Designing a minibinder for a Fodinibius VapC toxin

The target is a type II toxin-antitoxin system VapC family toxin from Fodinibius.

Target sequence: MSNYVIDASVALKWFIWEEGTEEAHQLLDQLNFFWVPDLFLTEIDAILTKKVRRGELEVSDAFQKRKVFRQLPYKIIPFEEISEFAFHLSTAFPVTFFDATYLAVAVDYEAIFYTADKRLVKGMVDSPFEENIGGLNY

Starting binder: MDKEEFEELWFVAAMKVLVPAYPEQMKEYGLNEEEFDEALEEFNKKLSDYENGKATIEEVSEAFKKLTRVLFKSFRDYKEEKEEEEEKK

Structure prediction before any mutation:
Amino acid sequence: MSNYVIDASVALKWFIWEEGTEEAHQLLDQLNFFWVPDLFLTEIDAILTKKVRRGELEVSDAFQKRKVFRQLPYKIIPFEEISEFAFHLSTAFPVTFFDATYLAVAVDYEAIFYTADKRLVKGMVDSPFEENIGGLNY
Amino acid sequence: MDKEEFEELWFVAAMKVLVPAYPEQMKEYGLNEEEFDEALEEFNKKLSDYENGKATIEEVSEAFKKLTRVLFKSFRDYKEEKEEEEEKK
């Protein structure tokens, strides 16, 4: 059994087929669990609306993908439970506050934050939380 | 996993959401209907068998991987066609 935290860009590869989609699907294992901060839902909507504005996705398709995405049974963690820890992480390590919320969830729930951001993963090497973050390789 | 016996696995709950959405998602990518229909039928049977105690979760996972292999092939073919079109513009 493995506990994962994923950011919005990784999760959307399950629904919007692009580079890295096959690797993201490998996370769909029979015993995996997915934890996310509530910011995750905001980021999904931001990405979908941006794709529509760029002409990369039709409005009706974006609404349908949003509906399907929100039906998945993520374990959603309220911001107030992790905000102070995320603040400390972002001030002590080279991570943005938003990335720190994902990492804070991963640390609190003994999970691995999987991300496509290789720079973020590299920035956490040799930290006490190195084992709570991993790279999606593609 | 030390969850209650009746808790549905995340994977199973996710498959019930993701798999039915694939046909609509893949219309743009030229989905191979025959191979997809065959893999989808196998997956749906394995999922049903699993829920009735006649199959293992590993068998469901295998059926899912076969289904996604068909989808990934269609996606790769689409990407190659799109790249050829970009070169012609």
């Amino acid at each position: 059994m493995s506990n994962y935290v994923i950011d919005a860009s990784v999760a959307l590869k399950w629904f919007i087929w692009e580079e890295g989609t096959e690797e993201a699907h490998q996370l769909l294992d029979q015993l995996n669990f997915f934890w996310v901060p509530d910011l995750f839902l905001t980021e999904i909507d931001a990405i979908l609306t941006k794709k529509v504005r760029r002409g990369e996705l039709e409005v009706s398709d974006a609404f349908q993908k949003r509906k399907v995405f929100r039906q998945l049974p993520y374990k959603i963690i309220p911001f107030e439970e992790i905000s102070e820890f995320a603040f400390h992480l972002s001030t002590a390590f080279p991570v943005t506050f938003f990335d720190a919320t994902y990492l804070a969830v991963a640390v609190d729930y003994e999970a691995i934050f999987y991300t496509a951001d290789k720079r973020l993963v590299k920035g956490m090497v040799d930290s006490p939380f190195e084992e709570n973050i991993g790279g999606l390789n593609y | 996993m030390d969850k209650e016996e009746f808790e549905e696995l995340w994977f199973v709950a996710a498959m019930k959401v993701l798999v039915p959405a694939y046909p609509e998602q893949m219309k743009e990518y030229g989905l191979n209907e025959e191979e997809f229909d065959e893999a989808l039928e196998e997956f749906n049977k394995k999922l049903s068998d699993y829920e009735n105690g006649k199959a293992t979760i590993e068998e469901v996972s295998e059926a899912f991987k076969k289904l996604t292999r068909v989808l990934f092939k269609s996606f790769r073919d689409y990407k190659e066609e799109k790249e050829e079109e970009e070169e012609k513009k």

All structures and binding effects described here come from computation, and none has been measured.

Round 1. The replacements E7D, Y22L and F64L together are predicted to destabilize the complex severely. In the starting design, binder Tyr22 lies against target Trp17 and hydrogen-bonds to His25, binder Phe64 rests on target Leu28, and binder Glu7 only grazes target Phe33. The variant cannot be placed reliably on the target. Losing aromatic surface and a hydrogen bond is a plausible cause, though the effects cannot be separated.

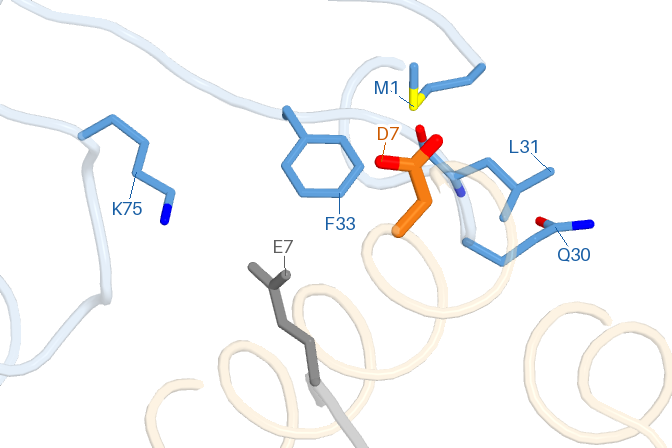
E7D overlaid on the earlier pose near target Met1, Leu31 and Phe33, with the old side chain gray, the new one orange and target residues blue. Each close-up shows one of several predicted models, with close polar atoms joined by dashes; the text counts only contacts that most of the models share.

Round 2. With E7R, F72M and F75D, the binder underperforms the starting design by a wide margin in silico. Phe72 and Phe75, on the binder's third helix, both contact target Trp17, with Phe72 also reaching Glu22 and His25, and Phe75 reaching Glu18. No dependable pose emerges for the variant. Aspartate would bring negative charge to an already acidic patch, which may contribute.

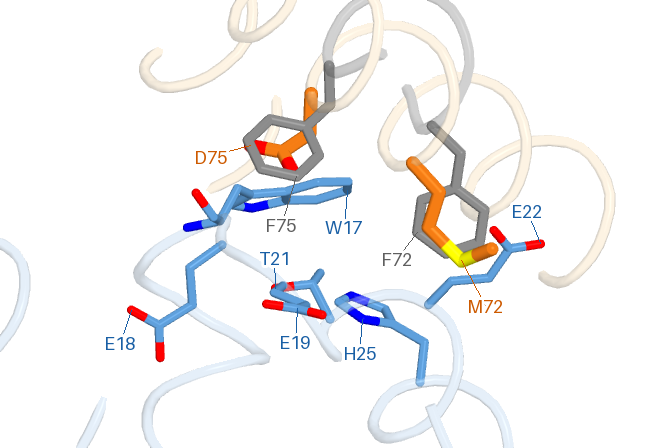
F72M and F75D overlaid on the earlier pose beside target Trp17, Glu18, Glu22 and His25.

Round 3. Combining E7R, W10F and M26N is predicted to destabilize the complex greatly. Binder Trp10, on the first helix, sits among target Trp14, Leu28, Phe34 and Pro73, while binder Met26 covers part of target Trp17. The variant's position is too uncertain to show new contacts or single out a cause. The starting sequence remains the working design.

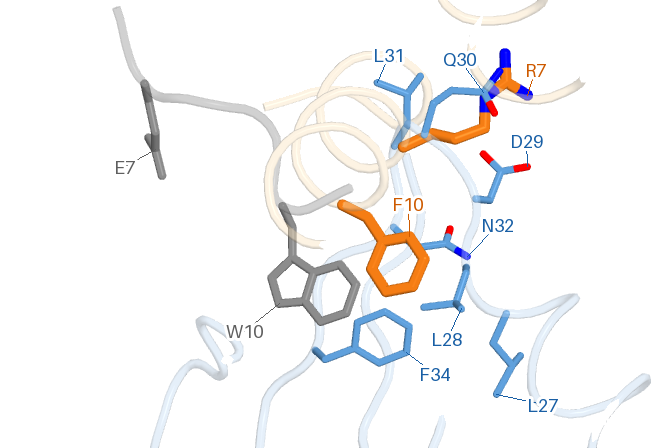
W10F and E7R overlaid on the earlier pose near target Leu28, Leu31 and Phe34.

Round 4. W10F alone outperforms the starting design in silico. Binder Phe10 keeps the tryptophan's contacts with target Trp14, Leu28, Phe34 and Pro73 and adds Leu72 and Tyr74, although binder Leu18 leaves target Leu28. The smaller ring, which lacks a polar NH, appears to fit this hydrophobic pocket better. The result also suggests that round 3 suffered from its other replacements. This variant becomes the working design.

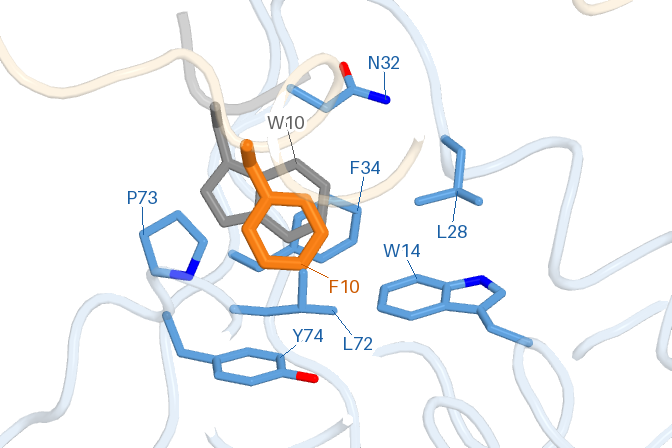
W10F among target Trp14, Leu28, Phe34, Leu72, Pro73 and Tyr74.

Round 5. A14V is predicted to destabilize the complex relative to the working design. Binder Ala14 only brushes target Leu28 and Leu72, whereas valine presses against both. Binder Glu7 also gains target Met1 and Phe33, and binder Lys65 forms a salt bridge with target Asp29. However, binder Phe10 loses target Trp14, Leu28 and Leu72. In this setting, the added bulk one turn away may pull the ring from its seat, so valine is not kept.

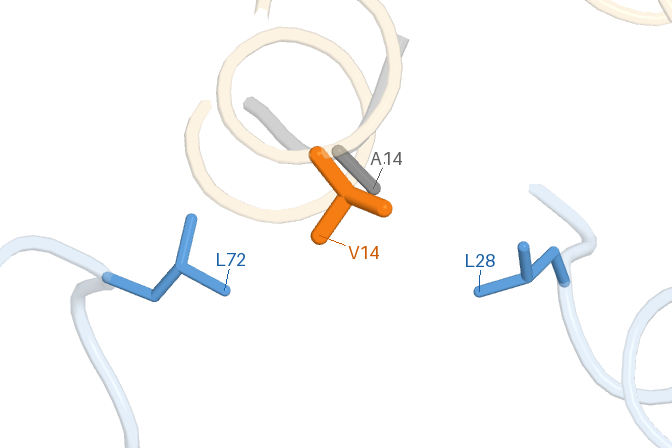
A14V next to target Leu28 and Leu72.

Round 6. F11Q leaves the binder far behind the working design in silico. Binder Phe11 lies across target Leu28, Asp29 and Gln30. Glutamine instead hydrogen-bonds to the Leu28 backbone and touches Leu31. Elsewhere, binder Val17 gains target Gln71 and Leu72, and binder Gln25 gains target Phe15. These additions apparently cannot make up for the broad nonpolar face of the ring.

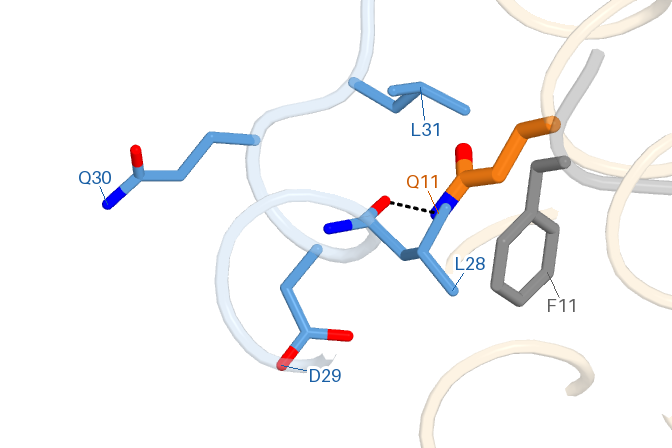
F11Q beside target Leu28, Asp29, Gln30 and Leu31.

Round 7. A large destabilization is predicted for F11E, Y22I and M26Y together, and the variant has no trustworthy placement. Glutamate removes the binder's Phe11 ring and could repel target Asp29. Isoleucine cannot reproduce binder Tyr22's hydrogen bond to target His25, and tyrosine at binder position 26 changes the surface offered to target Trp17. Round 6 suggests that losing Phe11 could be sufficient.

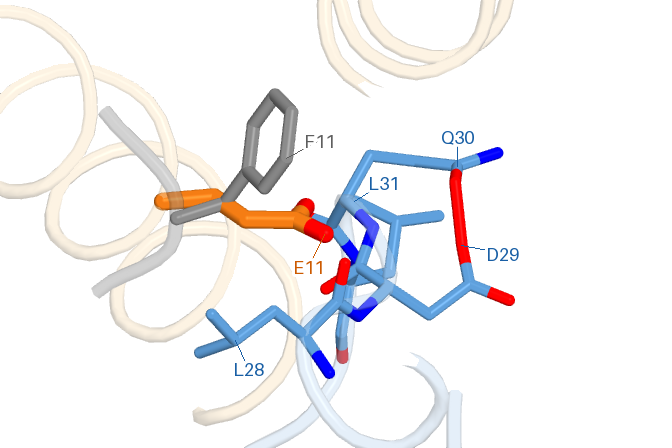
F11E overlaid on the earlier pose near target Leu28, Asp29 and Gln30.

Round 8. F72A by itself underperforms badly in silico. In the working design, binder Phe72 spans target Trp17, Thr21, Glu22 and His25. With only a methyl group left, the binder no longer settles into a credible pose. Because nothing else changes, this is good evidence that the ring anchors the third helix in the modelled complex.

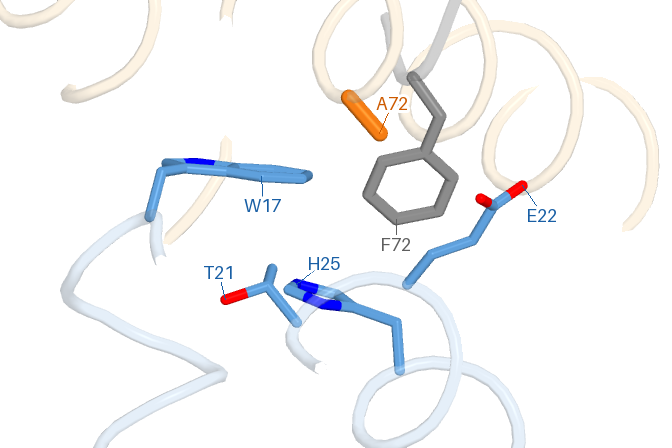
F72A facing target Trp17, Thr21, Glu22 and His25.

Round 9. The set F72R, F75R and R76N is predicted to destabilize the complex sharply. It removes the binder's rings from target Trp17, along with the salt bridge from binder Arg76 to target Glu22. No reliable arrangement is found. Arginines might seem suited to the nearby target glutamates, but here they apparently cannot compensate for what is lost.

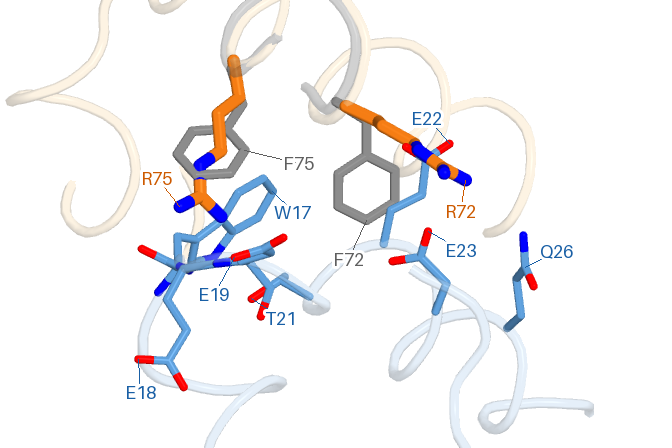
F72R and F75R overlaid on the earlier pose near target Trp17, Glu18, Glu19 and Glu22.

Round 10. E7K strongly underperforms the working design in silico. Binder Glu7 has no persistent partner at this stage, while lysine reaches target Leu31, Asn32 and Phe33, and binder Phe6 gains target Pro73. These added contacts do not explain the decline. The result does cast suspicion on the similarly charged arginine used here in rounds 2 and 3.

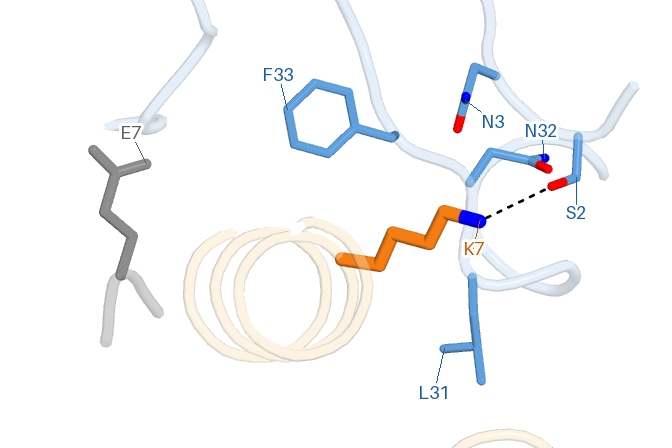
E7K near target Leu31, Asn32 and Phe33, with the old binder overlaid on the new pose.

Round 11. For F10K, the prediction is a much less stable complex. Binder Lys10 touches only target Phe33 and Pro73, giving up the ring's contacts with Trp14, Leu28, Phe34, Leu72 and Tyr74. Binder Ala13 loses target Pro73 to Ala14, among other shifts along the first helix. A charged side chain is costly to bury, which probably leaves the hydrophobic pocket unfilled.

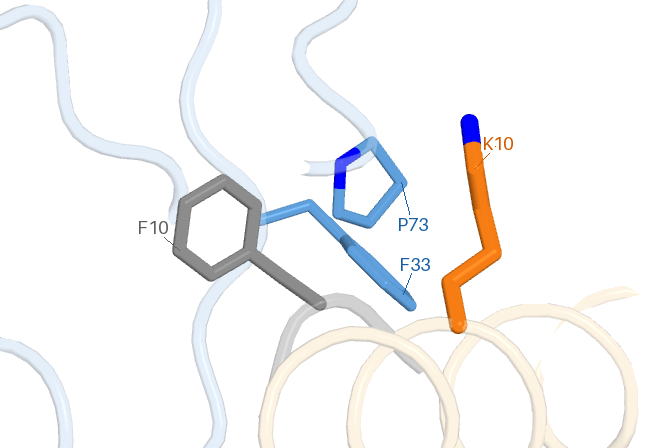
F10K beside target Phe33 and Pro73, with the old binder overlaid on the new pose.

Round 12. Together, V17S, E58G and R76Y underperform in silico. Binder Val17 rests on target Val68, whereas serine only skims Val68 and Leu72. Glycine removes binder Glu58's faint contact with target Gln30, and binder Tyr76 offers target Glu22 a hydrogen bond in place of a salt bridge. Binder Phe11 and Phe64 gain target Leu31 and His25, respectively. Reduced nonpolar contact, lost charge pairing and glycine within a helix could each contribute.

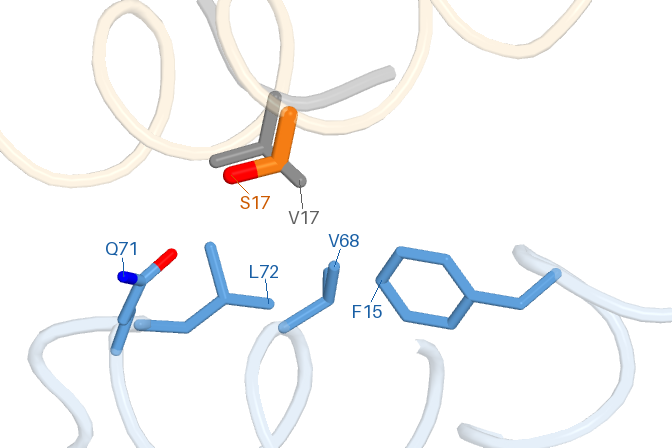
V17S near target Phe15, Val68, Gln71 and Leu72.

Round 13. F11Y, V17F and T68Y are jointly predicted to destabilize the complex heavily. Each enlarges a binder side chain: Phe11 on target Leu28, Val17 on target Val68, and Thr68 at the edge of target His25. Crowding is possible, but the resulting pose is too doubtful to confirm it.

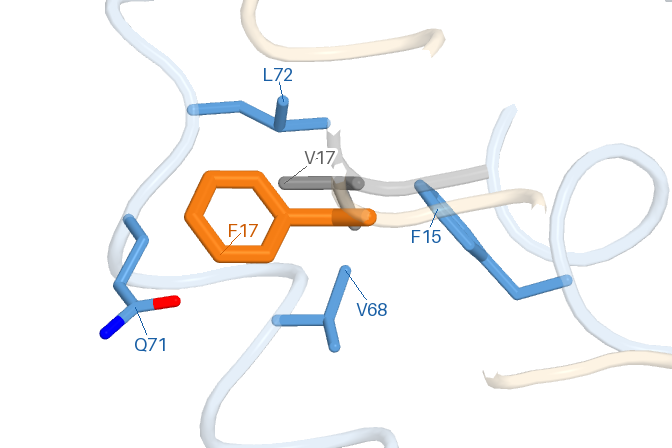
V17F near target Phe15, Val68, Gln71 and Leu72.

Round 14. The variant carrying E58V, F72L and R76L falls well short of the working design in silico and has no convincing pose. Besides changing the peripheral binder Glu58, it removes the ring against target Trp17 and the charge paired with target Glu22. Every variant lacking Phe72 fares similarly, suggesting that hydrophobicity alone may not suffice there. The working design still carries only W10F.

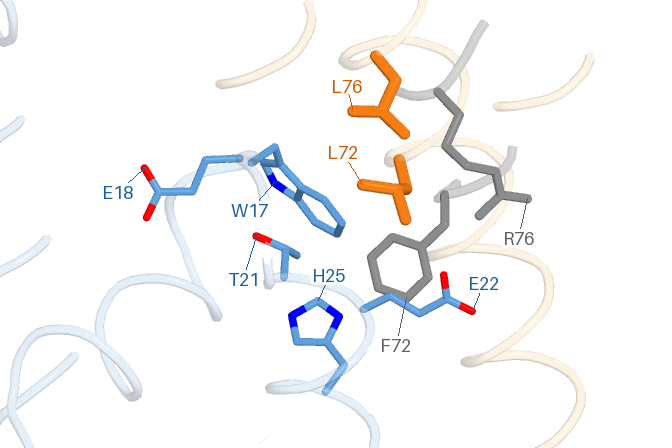
F72L and R76L overlaid on the earlier pose beside target Trp17, Glu22 and His25.

Round 15. E7A, F75M and K79D together are predicted to stabilize the complex. Binder Ala7 now touches target Met1, binder Met75 preserves the contact with target Trp17, and binder position 79 has no lasting partner before or after. Binder Lys3, Glu4 and Phe6 gain target Phe33, Met1 and Pro73, respectively. Binder Phe10 loses target Leu28, and binder Gln25 loses its hydrogen bond to the target Phe15 backbone. Alanine may let the first helix approach more closely, although no replacement is isolated. All three enter the working design.

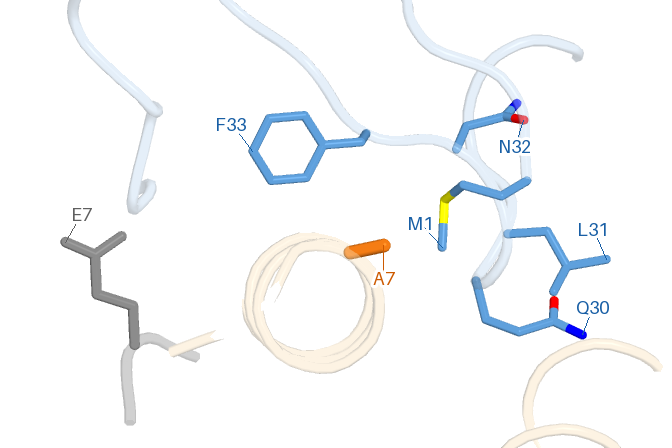
E7A near target Met1, Leu31 and Phe33, with the old binder overlaid on the new pose.

Round 16. With A13L, A14V and T68R, the binder outperforms the working design by a large margin in silico. Binder Leu13 keeps alanine's contact with target Pro73, and binder Val14 meets target Phe15 and Leu72. Where binder Thr68 only grazes target His25, arginine extends along His25, Gln26 and Asp29 and forms a salt bridge with Asp29. Binder Leu18 moves from target Phe15 to His25, binder Tyr22 and Phe64 add contacts with target His25 and Asp29, respectively, and binder Phe6 leaves target Lys75. The charge pairing is an attractive explanation, but credit belongs to the set, which is kept. Given round 5, valine either depends on its context or is outweighed by its companions.

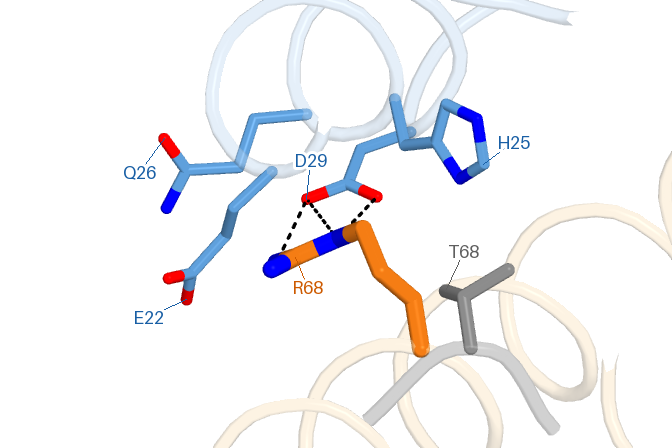
T68R beside target Glu22, His25, Gln26 and Asp29.

The round 16 design is the best overall and far outperforms the start in silico, with a confidently predicted interface. It carries E7A, W10F, A13L, A14V, T68R, F75M and K79D.

Final binder: MDKEEFAELFFVLVMKVLVPAYPEQMKEYGLNEEEFDEALEEFNKKLSDYENGKATIEEVSEAFKKLRRVLFKSMRDYDEEKEEEEEKK

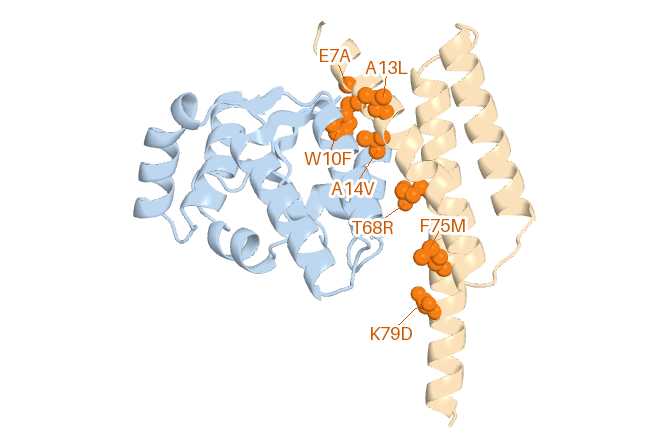
The final complex, with the target pale blue, the binder pale orange and side chains that differ from the start as orange spheres.

The predictions favor a binder that sets aromatic rings against separate patches of this target. On the first helix, Phe10 suits the pocket of target Trp14, Phe34, Leu72, Pro73 and Tyr74 better than tryptophan or lysine, and Phe11, which ends up against target Leu31, is preferred to glutamine. On the third helix, Phe72 covers target Trp17, Thr21, Glu22 and His25.

Around these anchors, with support only from combined replacements, the predictions favor a small residue at binder position 7, aliphatic side chains at 13 and 17, Tyr22 against target Trp17 and His25, and a nonpolar residue at 75. They also favor binder Arg68 and Arg76 paired with target Asp29 and Glu22. They disfavor lysine at 7 or 10, giving up the ring at 11 or 72, and introducing Val14 on its own.